# Substitutions in a minibinder against RadC

The target is DNA repair protein RadC from Verrucomicrobiota, possibly a single domain of it.

Target sequence: MRIFEASLQYRLVREGKVEPLDTPEKLAEYVRDGFFDPSVEFFMVVPVNSQNMPFGRVIVSRGTATSCLVNPREVLRPCILCNATAFAVSHNHPSGVSQPSRADIQVTRQLREAGQSMGINLIDHVILGDPGMPIYSFNEAGLI

Starting binder sequence: MSEYVEEKLDIAVDILMGITFGEIKVETEEDGDEVYDELKEAFEEAIEDNEENGDYQLASNIKTVFKNSSKYFNAQVEKILS

The two are predicted to dock like this:
């Protein structure tokens, strides 16, 4: 299914398999597919429906040094516009190590609260390392 | 999506986060009403702009979020003033 909305400014990047993003590994695969520059830190939001089917992926921040700065409004805006019931977020560490920083933990809490204020649940935050290295899931760690 | 709608939704998120984390101070019921009027205006302006442009599904999506956010806001103000 293709969805085009002028006010969301979505575009079809590629056609491919669409499946529920119900594991951290599926989320990681989804956000890496067709777009990945390991030298730059970026932060993505993936709005989903009640069956964890993604509406798309949106880059909301790109870091230039050691971290991305993420504002809840930039994350939640696409979720509002597509009437998502939930969302996931993901970012990479250019170092290749997926362990969360203190800032990552703080922003995850802020995004959970922001989503909750709108009835849009944060289902996971997944940190990517290099391909083949372990990913980190805030949900599996019990921090969501 | 126009820059206008984007701006209005950003204002709404900022208000909701401000009330959630105590950055917006509400000491009286009147304070709560004034802040709620700002939240309501931001959502309604985004909705009206989309309706005027024929973007009725997007306006409907924003209305749903506005309804949920209003319930949340009122509960937060009630907690603050209790």
């Amino acid at each position: 299914m293709r969805i085009f909305e002028a006010s969301l400014q979505y575009r079809l990047v590629r056609e491919g398999k669409v499946e529920p993003l119900d594991t951290p590994e599926k989320l990681a695969e989804y956000v890496r597919d067709g777009f990945f520059d390991p030298s730059v830190e970026f932060f993505m939001v993936v709005p989903v429906n009640s069956q964890n089917m993604p509406f798309g992926r949106v880059i909301v921040s790109r870091g230039t040094a050691t971290s991305c700065l993420v504002n809840p409004r930039e994350v939640l805006r696409p979720c509002i516009l597509c009437n998502a019931t939930a969302f996931a977020v993901s970012h990479n560490h250019p170092s290749g190590v997926s362990q969360p920083s203190r800032a990552d933990i703080q922003v995850t809490r802020q995004l959970r609260e922001a989503g909750q204020s709108m009835g849009i649940n944060l289902i996971d935050h997944v940190i990517l390392g290099d391909p083949g290295m372990p990913i980190y899931s805030f949900n599996e760690a019990g921090l969501i | 999506m126009s820059e206008y709608v984007e701006e209005k939704l950003d204002i709404a998120v900022d208000i909701l986060m401000g009330i959630t984390f105590g950055e917006i101070k509400v000491e009286t019921e009147e304070d709560g009403d004034e802040v709620y009027d700002e939240l309501k205006e931001a959502f309604e302006e985004a909705i009206e702009d989309n309706e005027e442009n024929g973007d009725y599904q997007l306006a409907s999506n924003i209305k749903t979020v506005f309804k949920n956010s209003s319930k949340y806001f009122n509960a937060q103000v009630e907690k603050i003033l209790s």

Nothing here rests on measurement: every structure and every effect on binding is a computed prediction.

## Met1Leu

Once Met1Leu is in place, the binder is predicted to bind about as before, and the starting sequence stays the baseline. Binder Met1 lies in a loop against target Arg77 and Leu81, and leucine keeps both contacts, suggesting that either nonpolar side chain will do. Binder Asn68 loses its hydrogen bond to the backbone of target Met118 at no apparent cost.

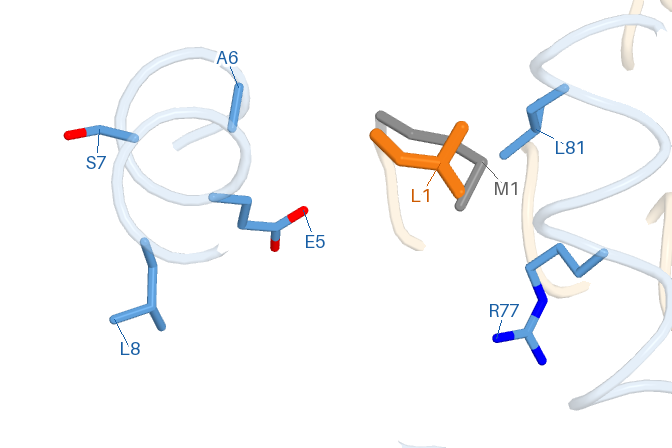
Met1Leu beside target Arg77 and Leu81, with the old side chain in gray, the new one in orange and target residues in blue. Throughout, dashed lines are the polar contacts of just the one model drawn; only those that persist from model to model count as bonds in the text.

## Leu9Glu

Leu9Glu is expected to strongly disfavor complex formation and is dropped. In the baseline, Leu9 on binder helix 1 rests against target Leu81. The variant cannot be placed reliably on the target, so its contacts are unknown. A plausible cause is the cost of stripping water from a carboxylate beside a leucine, which offers no polar partner in return.

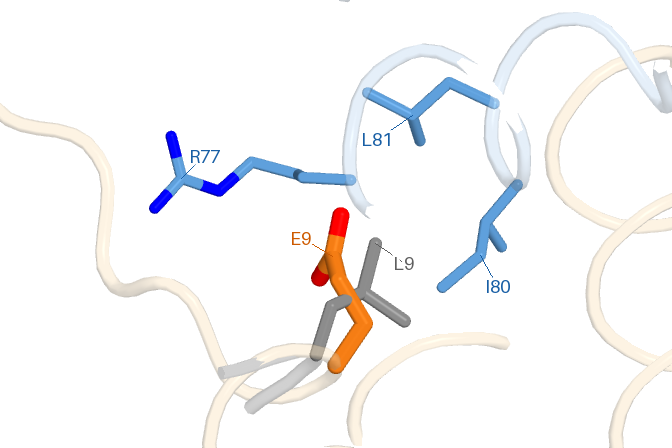
Leu9Glu laid onto the earlier design's pose, with target Arg77, Ile80 and Leu81.

## Val13Leu

With Val13Leu, the binder is predicted to hold the target more firmly, and this design becomes the baseline. Valine at this helix 1 position contacts target Pro72, Arg73 and Met118. Leucine keeps the latter two and trades Pro72 for Ile80, so its extra reach may suit this largely nonpolar patch. Binder Asn61 also gains a hydrogen bond to the backbone of target Ile80, while binder Met1 and Glu6 stop packing against target Arg77.

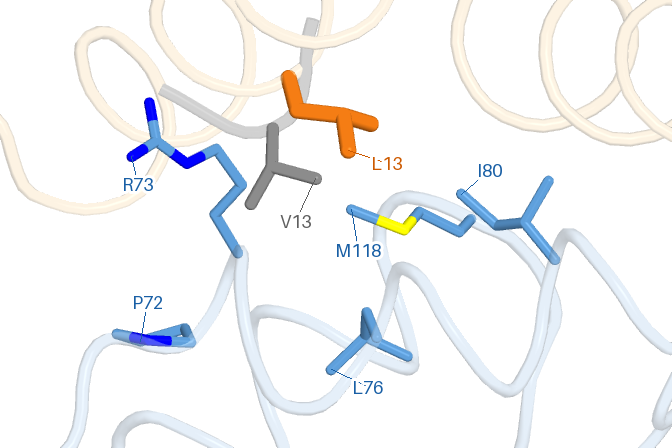
Val13Leu among target Pro72, Arg73, Leu76, Ile80 and Met118.

## Ser69Leu

In the modelled complex, the Ser69Leu variant binds far less favorably than the baseline, so serine stays. Ser69, on binder helix 3, only grazes target Ser117. Leucine lies against target Ser117 and Met118, and its backbone hydrogen-bonds to that of Ser117. Binder Met17 also reaches target Pro72, while binder Leu16 loses target Ser117. These mostly added contacts do not explain the drop, though the site may be too tight for a larger residue.

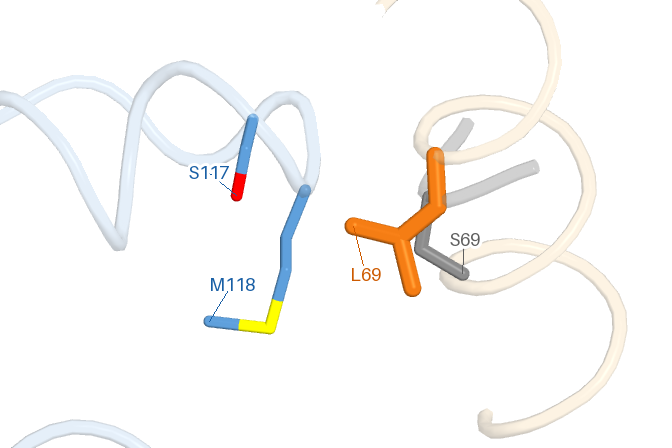
Ser69Leu next to target Ser117 and Met118.

## Tyr72Glu

Once Tyr72Glu is introduced, the binder is predicted to bind more loosely, and the substitution is not kept. Both side chains contact target Ser117 from binder helix 3. With glutamate, however, binder Leu16 loses that same serine, and binder Asn61 and Asn68 lose hydrogen bonds to the target backbone at Ile80 and Met118, respectively. A charged group may support this part of the interface less well than a broad aromatic ring.

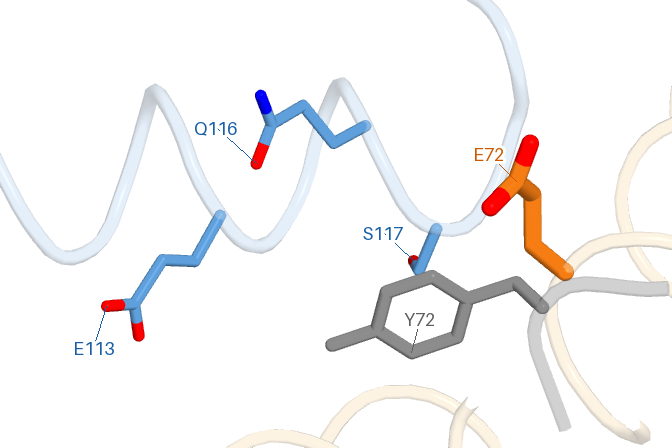
Tyr72Glu with target Glu113, Gln116 and Ser117.

## Met17Ser

Met17Ser is predicted to hinder complex formation severely, and the baseline stands. Met17 extends from binder helix 1 to target Ala114, whereas serine makes only a glancing contact with target Pro72. The short, polar side chain probably leaves bare a nonpolar surface that methionine covers.

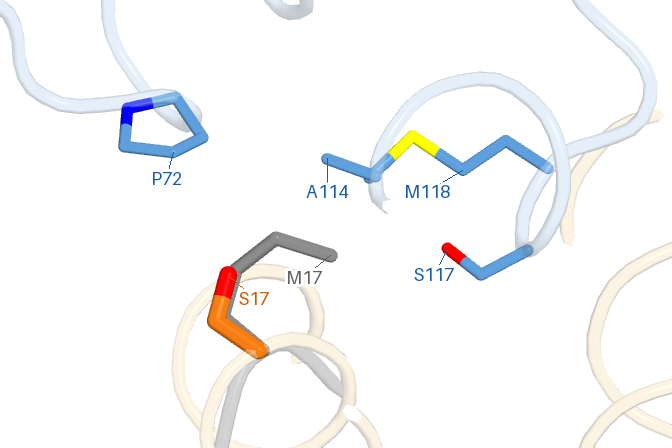
Met17Ser near target Pro72, Ala114, Ser117 and Met118.

## Met17Glu

With Met17Glu, the binder is expected to hold the target much less firmly, so methionine is retained. Glutamate gives up target Ala114 and merely brushes target Asn71 and Pro72, and binder Asp10 no longer packs against target Arg73. Glutamate has much of the length that serine lacks, which suggests that this position needs nonpolar character as well as reach.

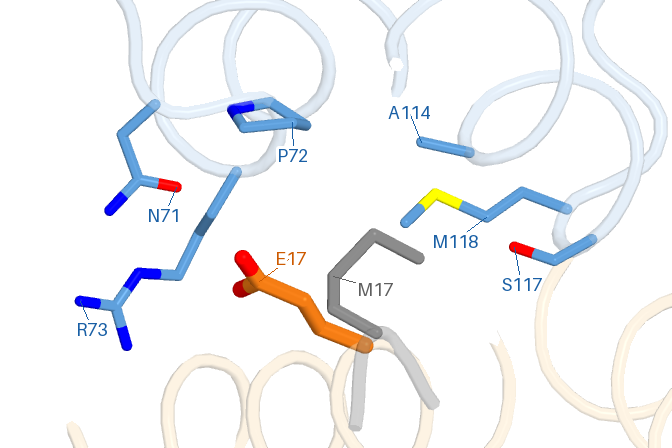
Met17Glu with target Asn71, Pro72, Arg73 and Ala114.

## Ser69Gln

In the computed complex, the Ser69Gln variant binds much less favorably than the baseline and is set aside. Like serine, glutamine hardly meets target Ser117. Meanwhile, binder Asn61 loses its hydrogen bond to the backbone of target Ile80, and binder Asn68 loses both its hydrogen bond and its packing with target Met118. Since polar glutamine and nonpolar leucine both fare badly, size is a likelier problem than polarity.

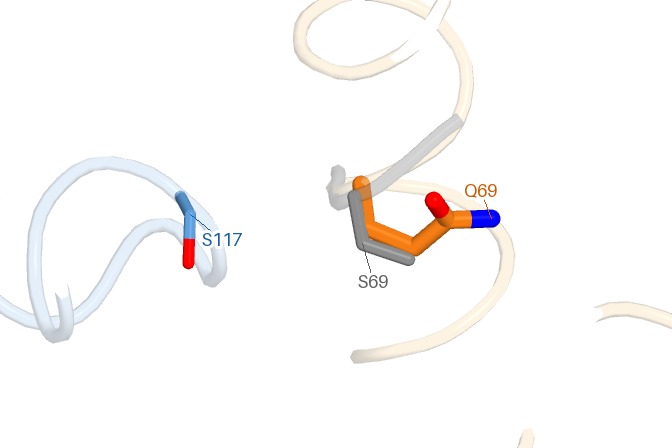
Ser69Gln beside target Ser117.

## Leu16Ile

Once Leu16Ile is made, predicted binding is far looser, and leucine stays. Leu16 on binder helix 1 sits against target Ser117 and Met118, but isoleucine retains only a faint contact with the serine. Renewed packing of binder Glu6 against target Arg77 does not compensate. The two side chains are isomers, so shape is the probable cause: isoleucine branches nearer the backbone and carries less bulk at its tip.

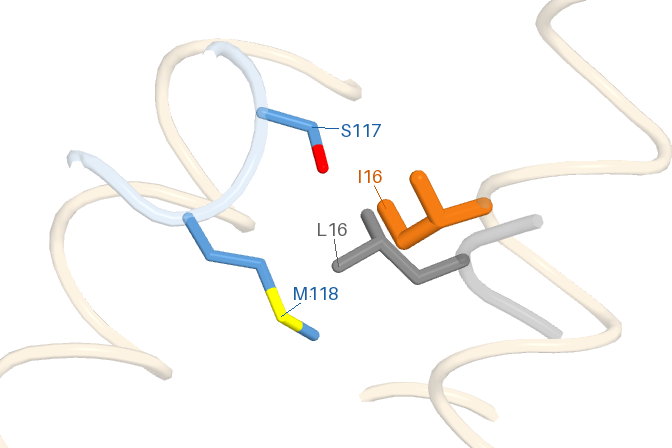
Leu16Ile facing target Ser117 and Met118.

## Tyr72Leu

Tyr72Leu is expected to leave complex formation essentially unaffected, so the baseline keeps tyrosine. Leucine preserves the contact with target Ser117 and adds target Met118 as the binder shifts position. Binder Met1 and Glu6 regain target Arg77, the latter with a salt bridge. In exchange, binder Leu16 and Val65 lose target Ser117 and Met118, respectively, and binder Asn61 loses its bond to target Ile80. The changes seem to balance, and an aromatic ring appears dispensable here.

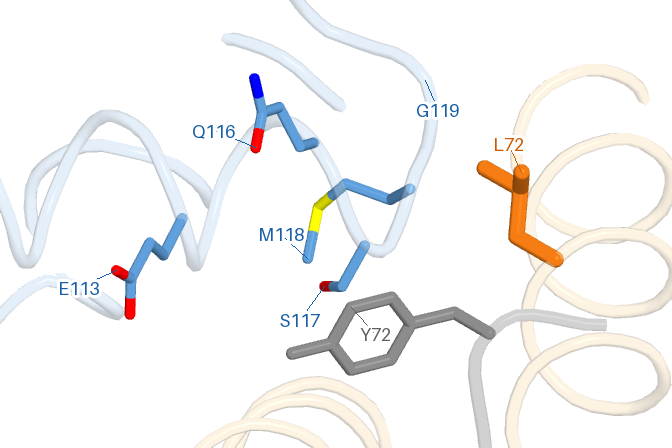
Tyr72Leu with target Gln116, Ser117, Met118 and Gly119.

## Thr20Met

With Thr20Met, the binder is predicted to hold the target about as firmly, and the baseline is unchanged. Thr20 on binder helix 1 contacts target Glu113, and methionine also covers target Ala114. Binder Met17 leaves that alanine for target Pro72 and Arg73, binder Tyr72 gains target Glu113, and binder Leu16 loses target Ser117. The new methionine may simply take over the role of binder Met17, rearranging the packing without improving it.

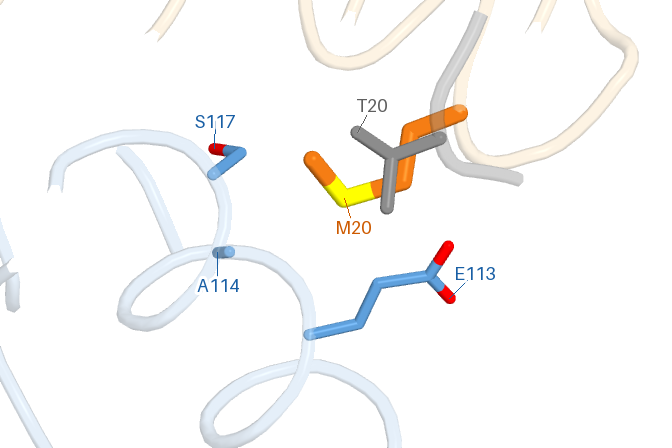
Thr20Met near target Glu113, Ala114 and Ser117.

## Asn61Leu

Modelled with the target, the Asn61Leu variant binds far less favorably than the baseline and is discarded. Asn61 on binder helix 3 hydrogen-bonds to the backbone of target Ile80 and Leu81 and lies against target Asn83. No dependable binding position emerges for the variant. Leucine is similar in size but has no side-chain amide, so it would probably leave those backbone groups without a partner.

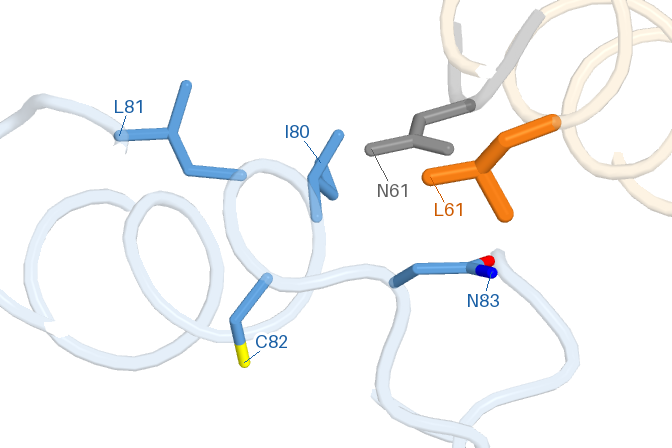
Asn61Leu beside target Ile80, Leu81, Cys82 and Asn83.

## Val65Trp

Once it carries Val65Trp, the binder is predicted to bind much more loosely, so valine remains. Both residues contact target Ile80 and Met118 from binder helix 3. With tryptophan, binder Asp10 and Leu58 lose their packing against target Arg73 and Leu81, respectively, and binder Asn61 loses its bond to target Ile80. The large ring finds no new partner and may wedge the surfaces apart.

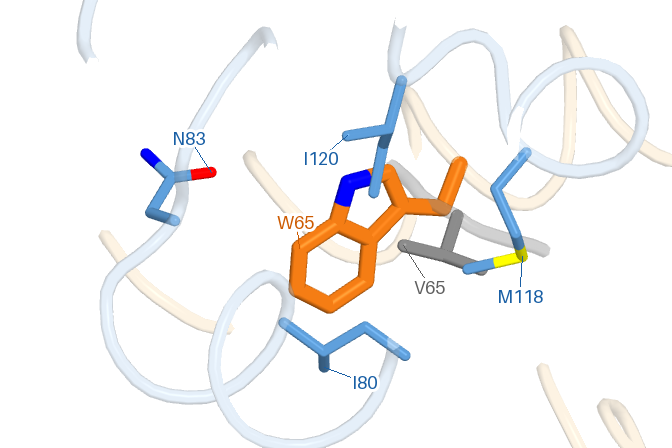
Val65Trp among target Ile80, Asn83, Met118 and Ile120.

## Leu16Val

Leu16Val is predicted to weigh heavily against complex formation and is not carried forward. Valine only skims target Ser117 and Met118, where leucine packs against both. Binder Met1 and Glu6 gain contacts with target Arg77, and binder Met17 with target Pro72, without making up the loss. Valine branches close to the backbone, as isoleucine does, which supports the inference that leucine's shape matters here.

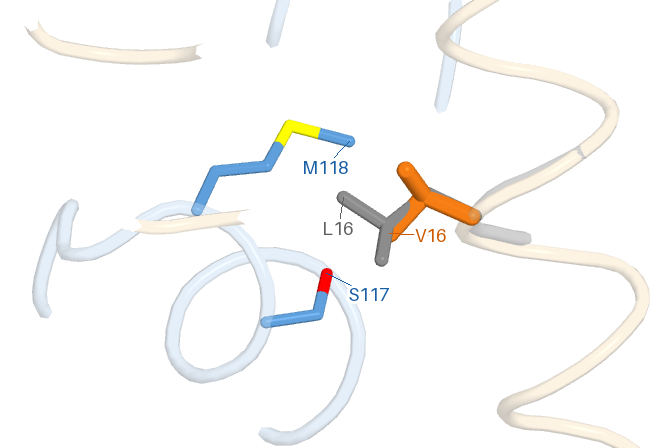
Leu16Val facing target Ser117 and Met118.

## Ser69Asp

With Ser69Asp, the binder's predicted hold on the target is far weaker, and serine is again retained. Aspartate adds only a marginal contact with target Met118 to the faint one with target Ser117. Binder Leu9 gains target Leu81, and target Met118 swaps binder Val65 for binder Tyr72. Binder Asn61 and Asn68 lose their bonds to target Ile80 and Met118. Like leucine and glutamine, aspartate is larger than serine, so crowding could account for all three results.

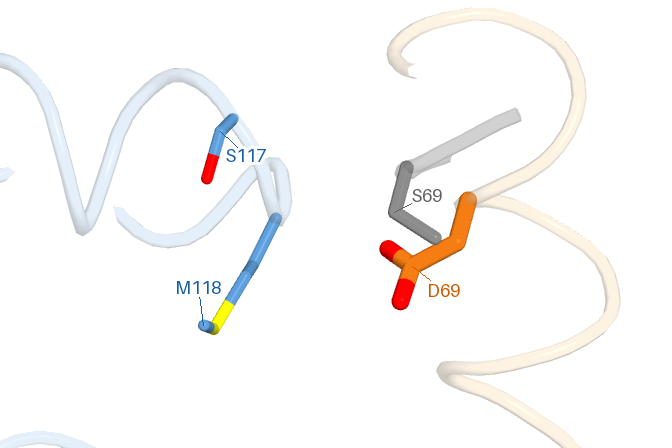
Ser69Asp next to target Ser117 and Met118.

## Asp49Glu

In the modelled complex, the Asp49Glu variant binds more favorably than the baseline and replaces it, carrying Val13Leu along. Neither residue at this position on binder helix 2 makes lasting contact with the target. Elsewhere, binder Glu6 gains packing and a salt bridge with target Arg77, and binder Asp10 gains a salt bridge with target Arg73. Binder Leu13 loses target Ile80, binder Phe21 loses target Gln110, and binder Asn68 loses its bond to target Met118. The effect appears indirect. Glutamate favors helices more than aspartate does and may steady the fold, but the contacts do not establish this.

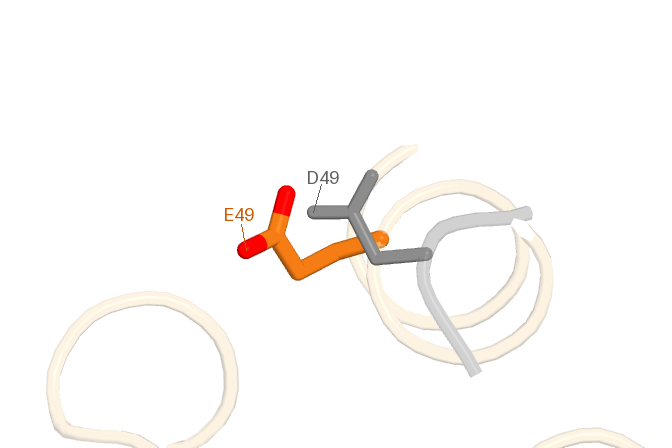
Asp49Glu on the binder, with no target residue near enough to be drawn.

## Leu13Lys

Once Leu13Lys is introduced, the binder is expected to bind far more loosely, and the substitution is rejected. In the current baseline, binder Leu13 is surrounded by target Pro72, Arg73, Leu76, Ala114 and Met118. The lysine variant's placement is too uncertain to read contacts from. A positive charge would probably be costly in this mostly nonpolar site, especially next to an arginine.

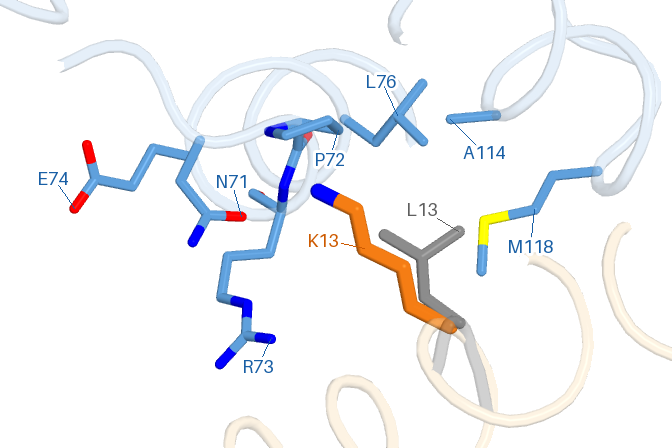
Leu13Lys laid onto the earlier design's pose, with target Pro72, Arg73, Leu76, Ala114 and Met118.

## Leu13His

Leu13His is predicted to make little difference to complex formation, and the baseline keeps leucine. Histidine retains target Pro72 and Arg73 but loses target Leu76, Ala114 and Met118. Binder Asn68 recovers its bond to the backbone of target Met118, while binder Asp10 loses its salt bridge to target Arg73. The contacts do not fully explain this tolerance, though histidine, unlike lysine, can readily remain uncharged.

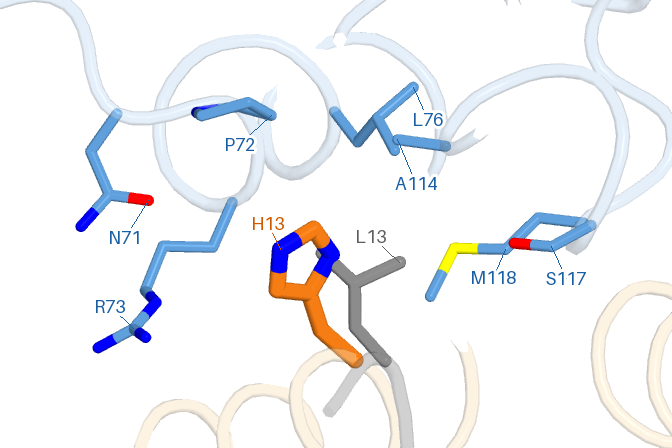
Leu13His among target Pro72, Arg73, Leu76, Ala114 and Met118.

## Val13Leu with Asp49Glu

The best design overall carries Val13Leu and Asp49Glu. It is predicted to bind far more favorably than the starting binder, and its interface is modelled with confidence.

Final binder sequence: MSEYVEEKLDIALDILMGITFGEIKVETEEDGDEVYDELKEAFEEAIEENEENGDYQLASNIKTVFKNSSKYFNAQVEKILS

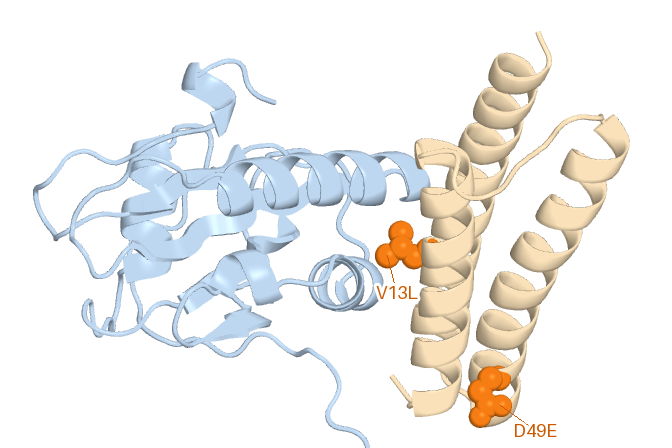
The whole final complex, with the target in pale blue, the binder in pale orange and the Val13Leu and Asp49Glu side chains as orange spheres.

## What the predictions favor against RadC

The predictions favor well-fitted nonpolar side chains on binder helix 1. Position 13, facing the patch around target Pro72, Leu76 and Met118, does better with leucine than valine and tolerates histidine. Binder position 16 favors leucine against target Ser117 and Met118, and position 17 favors methionine over target Ala114. Alongside them, binder Glu6, Asp10 and Asp14 form salt bridges with the target's Arg73 and Arg77 pair, although no substitution tests these directly.

On binder helix 3, the favored residues are asparagine at 61 to hydrogen-bond with the target backbone, compact valine at 65 against target Ile80 and Met118, and small serine at 69, which bonds to the backbone of target Ser117 in the final design. Binder position 72 accepts tyrosine or leucine, and positions 1 and 20 also allow some variation. Away from the interface, glutamate is preferred to aspartate at binder position 49.

The changes to avoid in the binder, by these predictions, are glutamate at 9, 17 or 72, lysine at 13, isoleucine or valine at 16, serine at 17, a nonpolar replacement at 61, and added bulk at 65 or 69. Shape and chemical match appear to matter more than simply adding contacts.